Mutating a minibinder against a Prasinovirus protein

The starting design was a 76-residue minibinder that rested its third and fourth helices against a largely helical patch of its target, an Immunity protein 30 domain-containing protein from an unclassified Prasinovirus. Every structure and binding outcome here came from computation rather than experiment.

Target sequence: MFNVLSNFSLTKIWAKMCHEKNYRDLLKLIEEGDYVELKSWGKEIVEYIDYEMRNETDNYLMYQIGSHKDHTKGRILFQIFKSVCDEMSPYHWSEIMALMGQSLMRASVEIQNIKLLEHAMCHVDEIYLERLLHEIDAPEVSKWYDENFIVT

Starting binder sequence: MSFFDDDGPFDPYLPERLRPLIRRYARRFRSEPFPQPPEIAVNLMVNLAYYEHPELFRSVRDVVLFRREFRRRVLP

A model of the two together, with the target as the first chain:
């Protein structure tokens, strides 16, 4: 009796450890802005998005994309994610952005990457952006939002 | 019963090209049960409309105006 349940437990632990390592490797690629290597992962990226959404993580993938100090690299990284996910069902991309898009929005506001923030706003309710602007000092974003989305 | 949407006139800033899309997706939202909370379900349906008809959304402003009008029509 001692070994049969252990074997199932060890197999499950091994699979979890492999996912955790690959997830950390993916985070490092995003942080470094290595979009050439990220692109080579292809559809495997989706597995780690799903891993993040199903686990008690802080949605670091989208936050790391949005936090990139080089605004152009951040946008390129996002477009790679989007292109990989476009090959999925229509509901899968929508679900990803409905759940993870707030992390992208927060990061974009923090570094004032307005072009990336526009992508987040396609998927995330602008009420969340209004809340972020009350807690984050982002004067260029505040001006841009007031000029474009406050209607009279 | 009216064959028009009884939720009142559209937001005047909402582009006319998006008005039939609002009606189509509002009808779809009301006819399909969603297991998610209502606020999530609204965002999912708006994202789907954007994904299925990207040519009708010419700016992020279009998406924001669409979402505001859609939410108003499908949530209490």
């Amino acid at each position: 009796m001692f070994n049969v349940l252990s074997n199932f437990s060890l197999t499950k632990i091994w699979a979890k450890m492999c996912h955790e390592k690959n997830y950390r490797d993916l985070l490092k690629l995003i942080e470094e802005g290595d979009y050439v290597e990220l692109k080579s992962w292809g559809k495997e990226i989706v597995e780690y998005i799903d891993y993040e959404m199903r686990n008690e993580t802080d949605n670091y993938l989208m936050y790391q994309i949005g936090s990139h100090k080089d605004h152009t690299k951040g946008r390129i990284l996002f477009q790679i994610f989007k292109s990989v996910c476009d090959e999925m069902s229509p509901y899968h991309w929508s679900e990803i952005m409905a759940l993870m898009g707030q992390s992208l929005m927060r990061a974009s506001v923090e570094i004032q990457n307005i072009k990336l923030l526009e992508h987040a706003m396609c998927h995330v309710d602008e009420i969340y952006l209004e809340r972020l602007l009350h807690e984050i000092d982002a004067p260029e974003v505040s001006k841009w939002y007031d000029e474009n989305f406050i209607v009279t | 019963m009216s064959f028009f949407d009884d939720d009142g006139p559209f937001d005047p800033y909402l582009p006319e090209r998006l008005r039939p899309l609002i009606r189509r997706y509002a009808r779809r939202f009301r006819s399909e049960p969603f297991p998610q909370p209502p606020e999530i379900a609204v965002n999912l349906m708006v994202n789907l409309a954007y994904y299925e008809h990207p040519e009708l959304f010419r700016s992020v402003r279009d998406v924001v105006l669409f979402r505001r009008e859609f939410r108003r029509r499908v949530l209490p």

On binder helix 3, Leu44, Leu48 and Tyr51 lay along the target between Pro90 and Glu95, while binder Asn47 hydrogen-bonded to target Ser94 and His123. On helix 4, the binder's Val60, Val63 and Val64 covered the area around target Cys122 and Phe149, and its Arg67, Arg68 and Arg71 gathered around target Asp125 and Glu126. Each trial mutated the best design so far, the incumbent, and was compared with it.

Trial 1 made Asn47Leu, and the binder's predicted affinity moved downward. Leucine is close to asparagine in size but lacks the amide that had bonded to the target's Ser94 backbone and His123. Losing those bonds was a plausible cause, although the variant could not be placed reliably on the target.

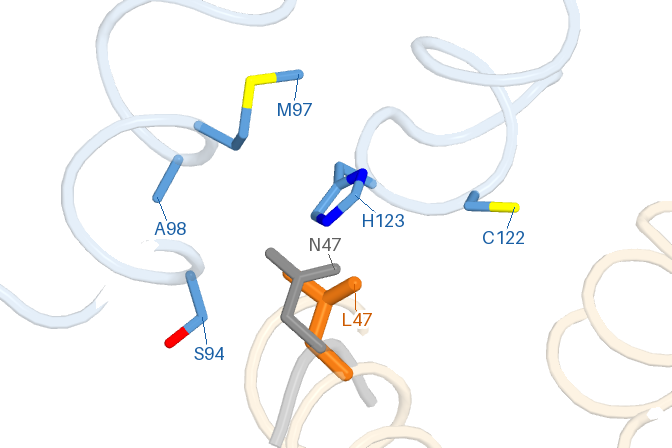
Asn47Leu near target Ser94 and His123, with the old side chain in gray, the new one in orange and target residues in blue. Here and below, any dashes link polar atoms that lie close in one sampled model; the discussion ignores those that don't recur across predictions.

Trial 2 combined Asn47Glu, Arg61Ile and Arg67Glu, and the variant was modelled as a weaker binder. Its position on the target was uncertain. Binder Arg61 had bonded to the backbone of target Asn148, and binder Arg67 had formed a salt bridge with target Glu126, which a glutamate would probably repel. With the amide at binder position 47 also gone, no single mutation could be blamed.

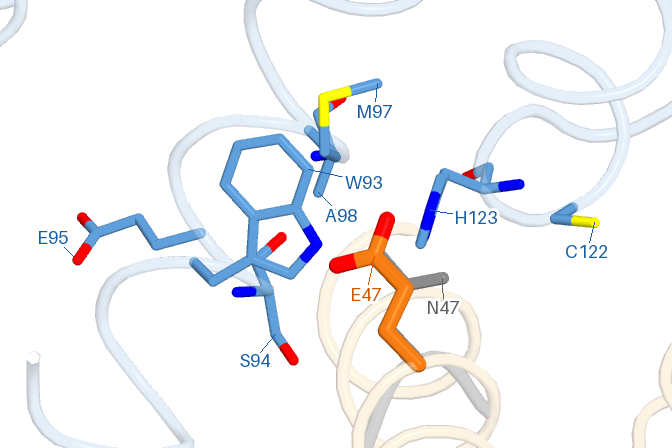
Asn47Glu near target Ser94, Glu95 and His123, with the variant overlaid on the earlier design's pose.

Trial 3 introduced Tyr13Phe, Leu48Val and Tyr51Val, and the predicted interaction benefited greatly. Binder Val51 gave up the tyrosine's hydrogen bond to the target's Asp86 backbone but nestled against both Pro90 and Tyr91. Binder Val48 only grazed target Tyr91, and binder Phe13, in a loop, kept the contact with target Val151. The smaller helix 3 side chains may have made room for binder Glu52, which now leaned on target Tyr91, though their individual effects were not separated. All three mutations were carried forward.

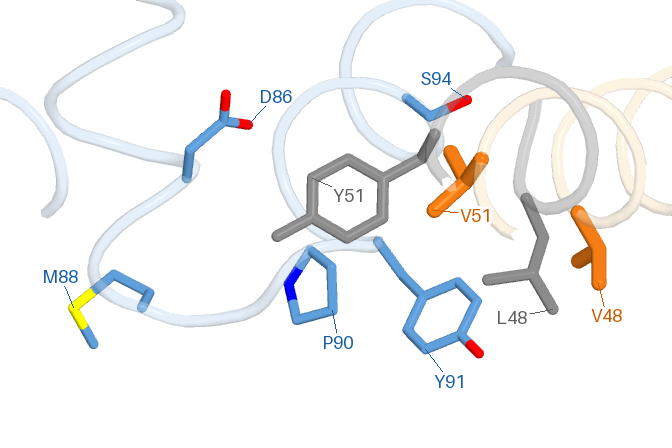
Tyr51Val and Leu48Val beside target Asp86, Pro90 and Tyr91.

Under Phe70Met, in trial 4, the computed affinity moved upward. Neither side chain at this helix 4 position made lasting contact with the target, so direct contacts did not explain the gain. Binder Asn47 recovered a hydrogen bond to target His123, perhaps because flexible methionine let the binder's helices settle differently. Met70 joined the incumbent.

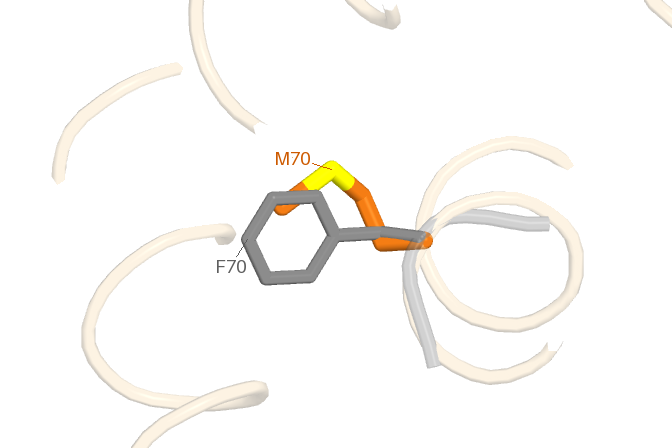
Phe70Met, with no target residue near enough to be drawn.

The Glu52Val variant of trial 5 behaved as a much poorer binder in the predictions. The glutamate on helix 3 had both rested against target Tyr91 and hydrogen-bonded to it, whereas the short, nonpolar valine made no consistent contact. Binder Val51 also lost touch with that tyrosine, and binder Asn47 lost a bond to target Ser94, suggesting that the glutamate helped seat the helix.

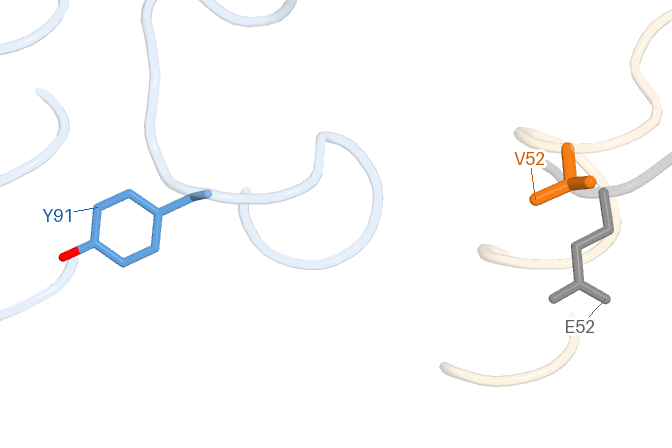
Glu52Val beside target Tyr91.

Trial 6 brought together Phe13His, Arg68Thr and Arg71Glu, and the modelled interaction suffered badly. No dependable arrangement of the complex emerged. Binder Arg68 had formed salt bridges with target Glu126 and Glu130, and binder Arg71 with target Asp125 and Glu126. Removing one positive charge and reversing another probably suited this acidic patch poorly, though the more polar histidine facing target Val151 may also have contributed.

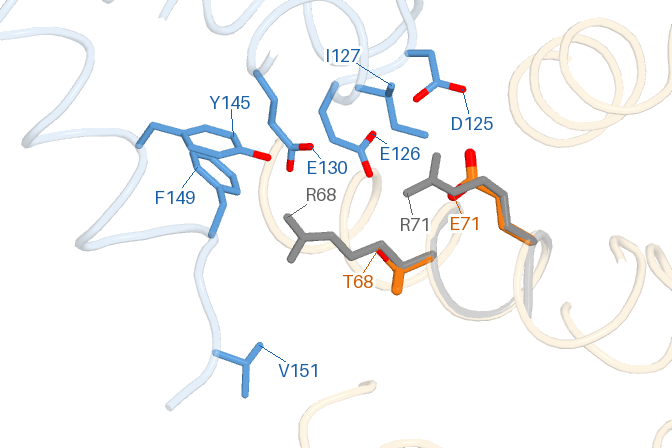
Arg68Thr and Arg71Glu near target Asp125, Glu126 and Glu130, with the variant overlaid on the earlier design's pose.

With Val60Tyr in trial 7, the expected affinity fell. The valine on helix 4 had fitted among target Glu118, Met121, Cys122 and Phe149. Tyrosine reached target Trp144 but left Cys122, which suggested that the large ring fitted this spot less well than a compact side chain.

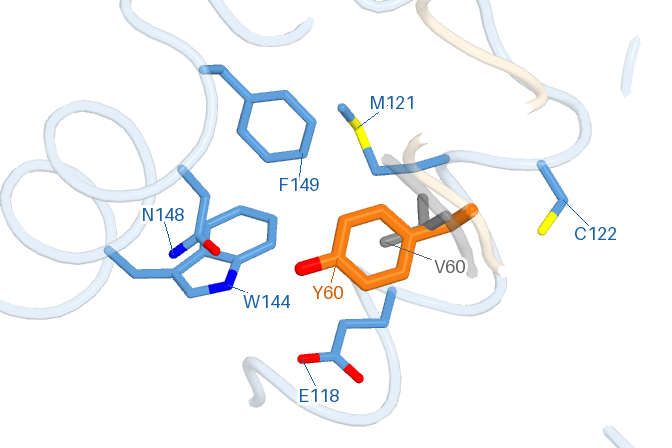
Val60Tyr among target Glu118, Cys122, Trp144 and Phe149.

Trial 8 tested Val51Ala, which was predicted to be a compromised binder. Where valine had covered target Pro90 and Tyr91, alanine only brushed target His92 and Ser94, and binder Asn47 lost a hydrogen bond to that serine. A lone methyl group seemed too small to support this part of helix 3.

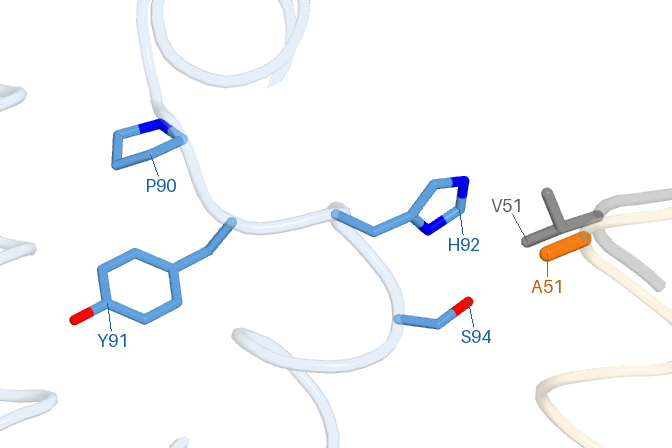
Val51Ala near target Pro90, Tyr91, His92 and Ser94.

Trial 9 made Asn47Met, and the computed interaction suffered severely. Methionine lay against target Ser94, Cys122 and His123 but made none of asparagine's hydrogen bonds, and binder Tyr50 and Glu52 lost their packing against target His123 and Tyr91, respectively. As with leucine, hydrophobic bulk was apparently no substitute for polar bonds here.

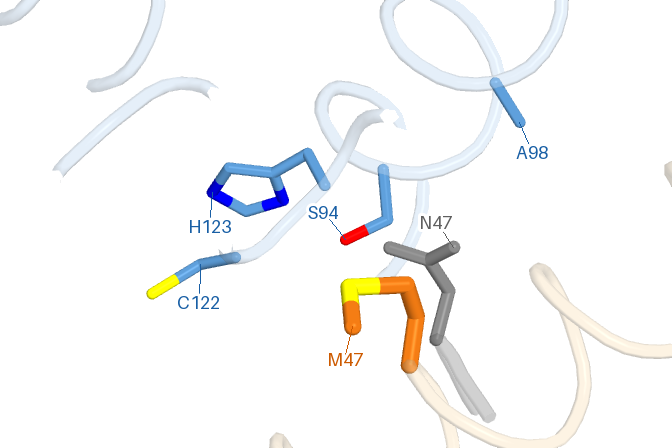
Asn47Met beside target Ser94, Cys122 and His123.

Under Val60Pro, in trial 10, the predicted affinity rose. Proline stayed against target Glu118, Cys122 and Phe149 while dropping Met121, so the contacts alone did not account for the improvement. Proline restricts the backbone and is often comfortable near the start of a helix, so it may have steadied helix 4 while remaining compact. This variant became the incumbent.

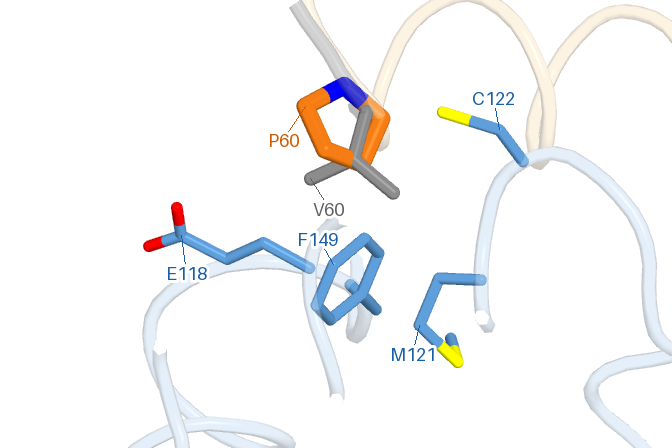
Val60Pro among target Glu118, Met121, Cys122 and Phe149.

Trial 11 combined Asn47Leu, Pro60Ile and Val64Ala, and the variant was modelled as a far weaker binder. It had no trustworthy placement on the target. Asn47Leu had already been unfavorable alone, and here the binder also lost its proline and shortened the side chain that had met target Glu126 and Phe149. The share owed to each mutation remained unclear.

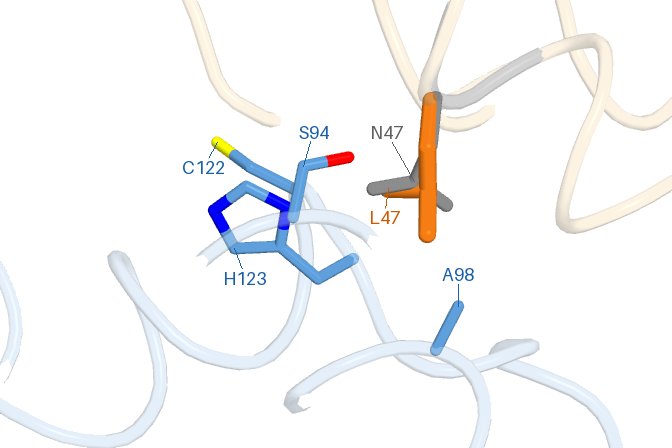
Asn47Leu near target Ser94 and His123, with the variant overlaid on the earlier design's pose.

With Glu52Arg in trial 12, the predicted interaction suffered heavily. Arginine did not keep the glutamate's hold on target Tyr91, and binder Val51 came away from target Pro90 and Tyr91. Since neither valine nor this long, positive side chain could stand in, the site appeared to favor a carboxylate able to accept a hydrogen bond from the tyrosine.

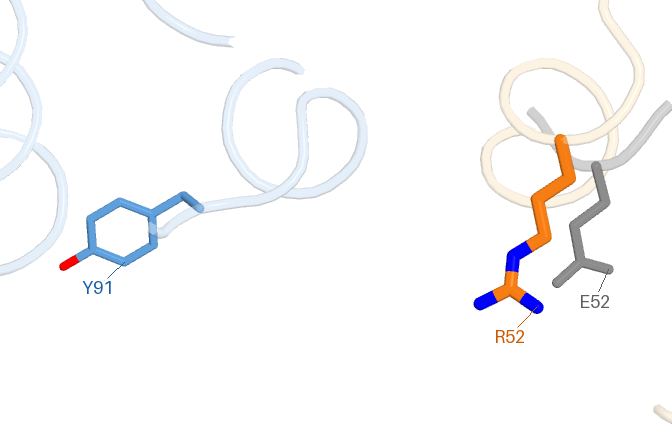
Glu52Arg beside target Tyr91.

Trial 13 made Leu44Arg on helix 3, and the computed affinity moved downward. The binder traded a hydrophobic contact with target Leu99 for a salt bridge with target Glu95, while its Asn47 lost a bond to target His123. Charged groups must shed water to pair up, and the new bridge probably did not repay what was lost.

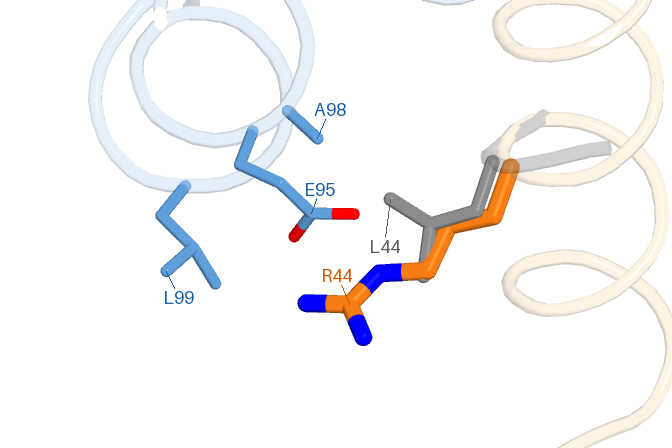
Leu44Arg near target Glu95, Ala98 and Leu99.

The trial 14 variant, carrying Glu39His, Asn43Ser and Val63Ile, behaved as a severely compromised binder in the predictions. Binder position 39 stayed at the fringe of the interface, and binder Ile63 still met target Cys122. The clearer change was on helix 3 at position 43, where the shorter serine lost asparagine's hydrogen bond to the target's His123 backbone. Binder Asn47 also lost a bond to that histidine, making this region a likely, though unisolated, source of the decline.

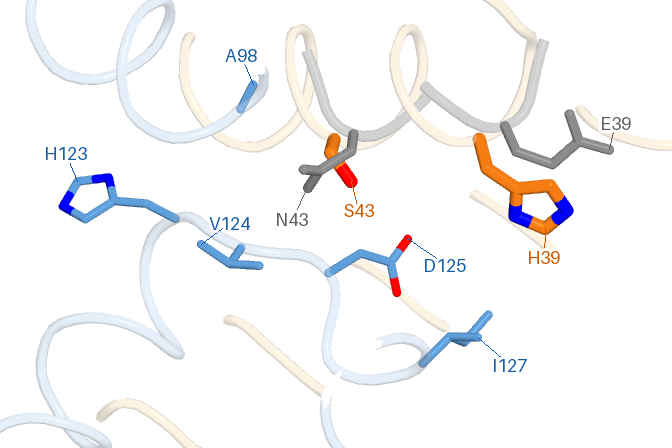
Asn43Ser and Glu39His near target His123, Asp125 and Ile127.

Trial 15 put Arg61Ser, Val63Met and Arg67His into helix 4, and the modelled interaction deteriorated sharply. The complex was too uncertain for new contacts to be read. Binder Arg67 had bonded to the backbone of target Met121 and Val124 and paired with Glu126, a role that shorter, mostly neutral histidine would struggle to fill. Lost reach toward target Asn148 and added bulk beside target Cys122 could have mattered too.

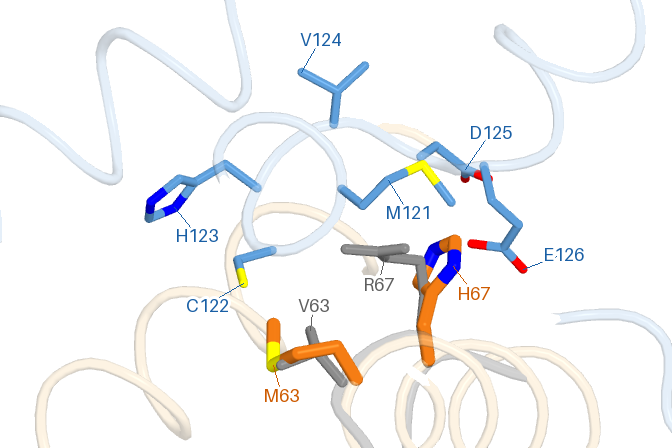
Arg67His and Val63Met near target Met121, Cys122, Val124 and Glu126, with the variant overlaid on the earlier design's pose.

Under Asn43Gln, in trial 16, the expected affinity dropped steeply. Glutamine offered the same amide one carbon farther out, and it bonded to the backbone of target Asp125 instead of His123. Binder Asn47 lost its hydrogen bonds to target His123, and binder Leu44 slid from target Leu99 to Ala98. Side chain length seemed to matter here as much as chemistry.

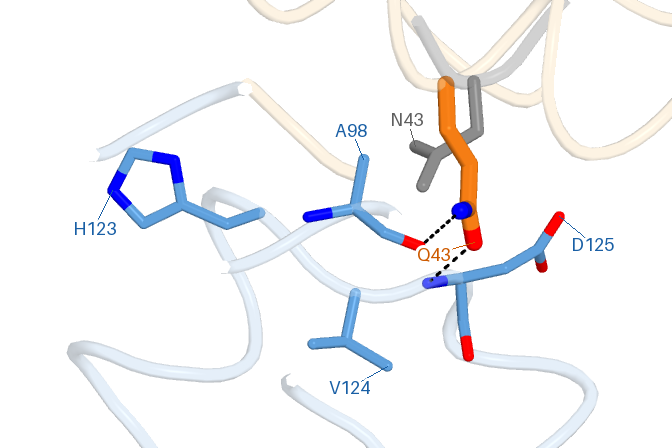
Asn43Gln beside target Ala98, His123 and Asp125.

Trial 17 combined Leu44Phe, Glu52Arg and Pro60Ser, giving a much weaker predicted binder. Binder Phe44 met target Ala98 in place of Leu99, and the small, polar Ser60 kept target Glu118 but lost Cys122 and Phe149. Binder Arg52 again left target Tyr91 unengaged. That mutation had been very costly alone, so the result said little about the other two.

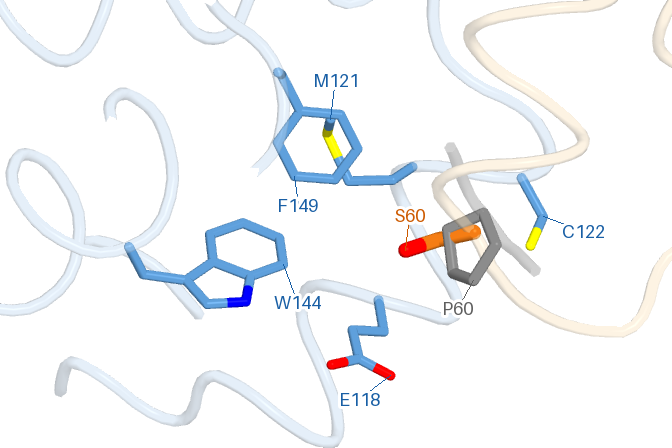
Pro60Ser among target Glu118, Cys122 and Phe149.

Trial 18 made Asn43Arg, and the computed interaction suffered greatly. Arginine formed a salt bridge with target Asp125 and bonded to the target's Ala98 backbone, but gave up the backbone bond to His123. Binder Asn47 lost a bond to target His123 as well, and binder Leu44 left target Leu99. The serine and glutamine variants had shown the same losses, suggesting that the arrangement around this histidine was worth more than the added contacts.

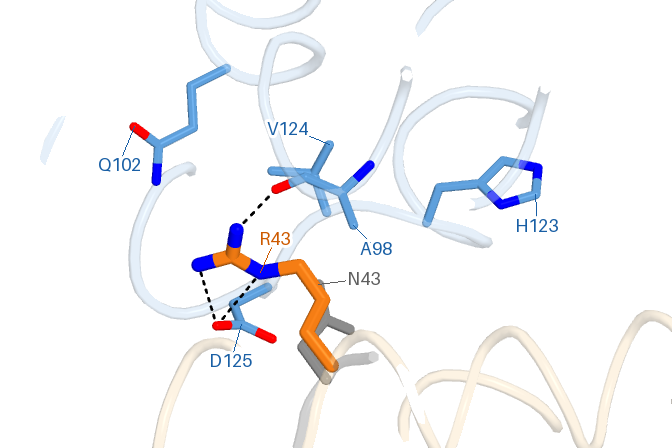
Asn43Arg near target Ala98, His123 and Asp125.

The best design overall was the incumbent from trial 10, carrying Tyr13Phe, Leu48Val, Tyr51Val, Val60Pro and Phe70Met. It was predicted to bind far better than the starting design, and its interface was modelled with confidence.

Final binder sequence: MSFFDDDGPFDPFLPERLRPLIRRYARRFRSEPFPQPPEIAVNLMVNVAYVEHPELFRSPRDVVLFRREMRRRVLP

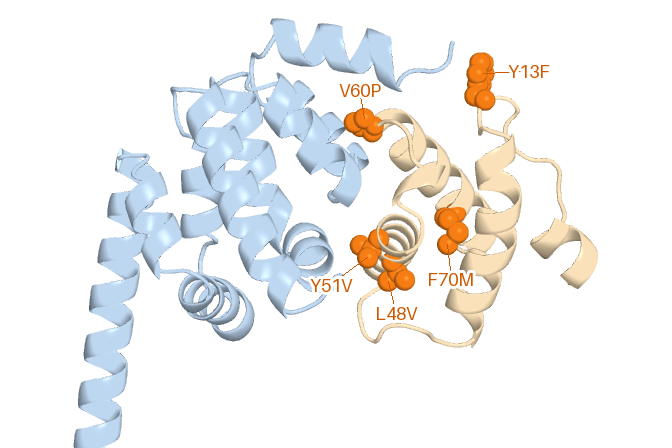
The whole final complex, with the target in pale blue, the binder in pale orange and side chains that differ from the start as orange spheres.

At the center of this interface, the predictions favored asparagines at binder positions 43 and 47, both hydrogen-bonding to target His123, with binder Leu44 against target Leu99. Around target Pro90 and Tyr91, they favored valine at binder position 51 and glutamate at 52, in a design that also had valine at 48. On helix 4, they favored compact nonpolar residues over target Cys122 and Phe149, particularly proline at binder position 60, along with methionine at 70, away from direct contact. Binder Arg67, Arg68 and Arg71 complemented the acidic patch of target Asp125, Glu126 and Glu130, although they were only ever replaced alongside other mutations.

The predictions argued against resizing binder Asn43, making position 47 hydrophobic, shrinking 51 to alanine, removing the carboxylate at 52, placing a bulky ring at 60 or stripping positive charge from helix 4. Even new salt bridges were disfavored when they came at the expense of the hydrogen bonds to target His123.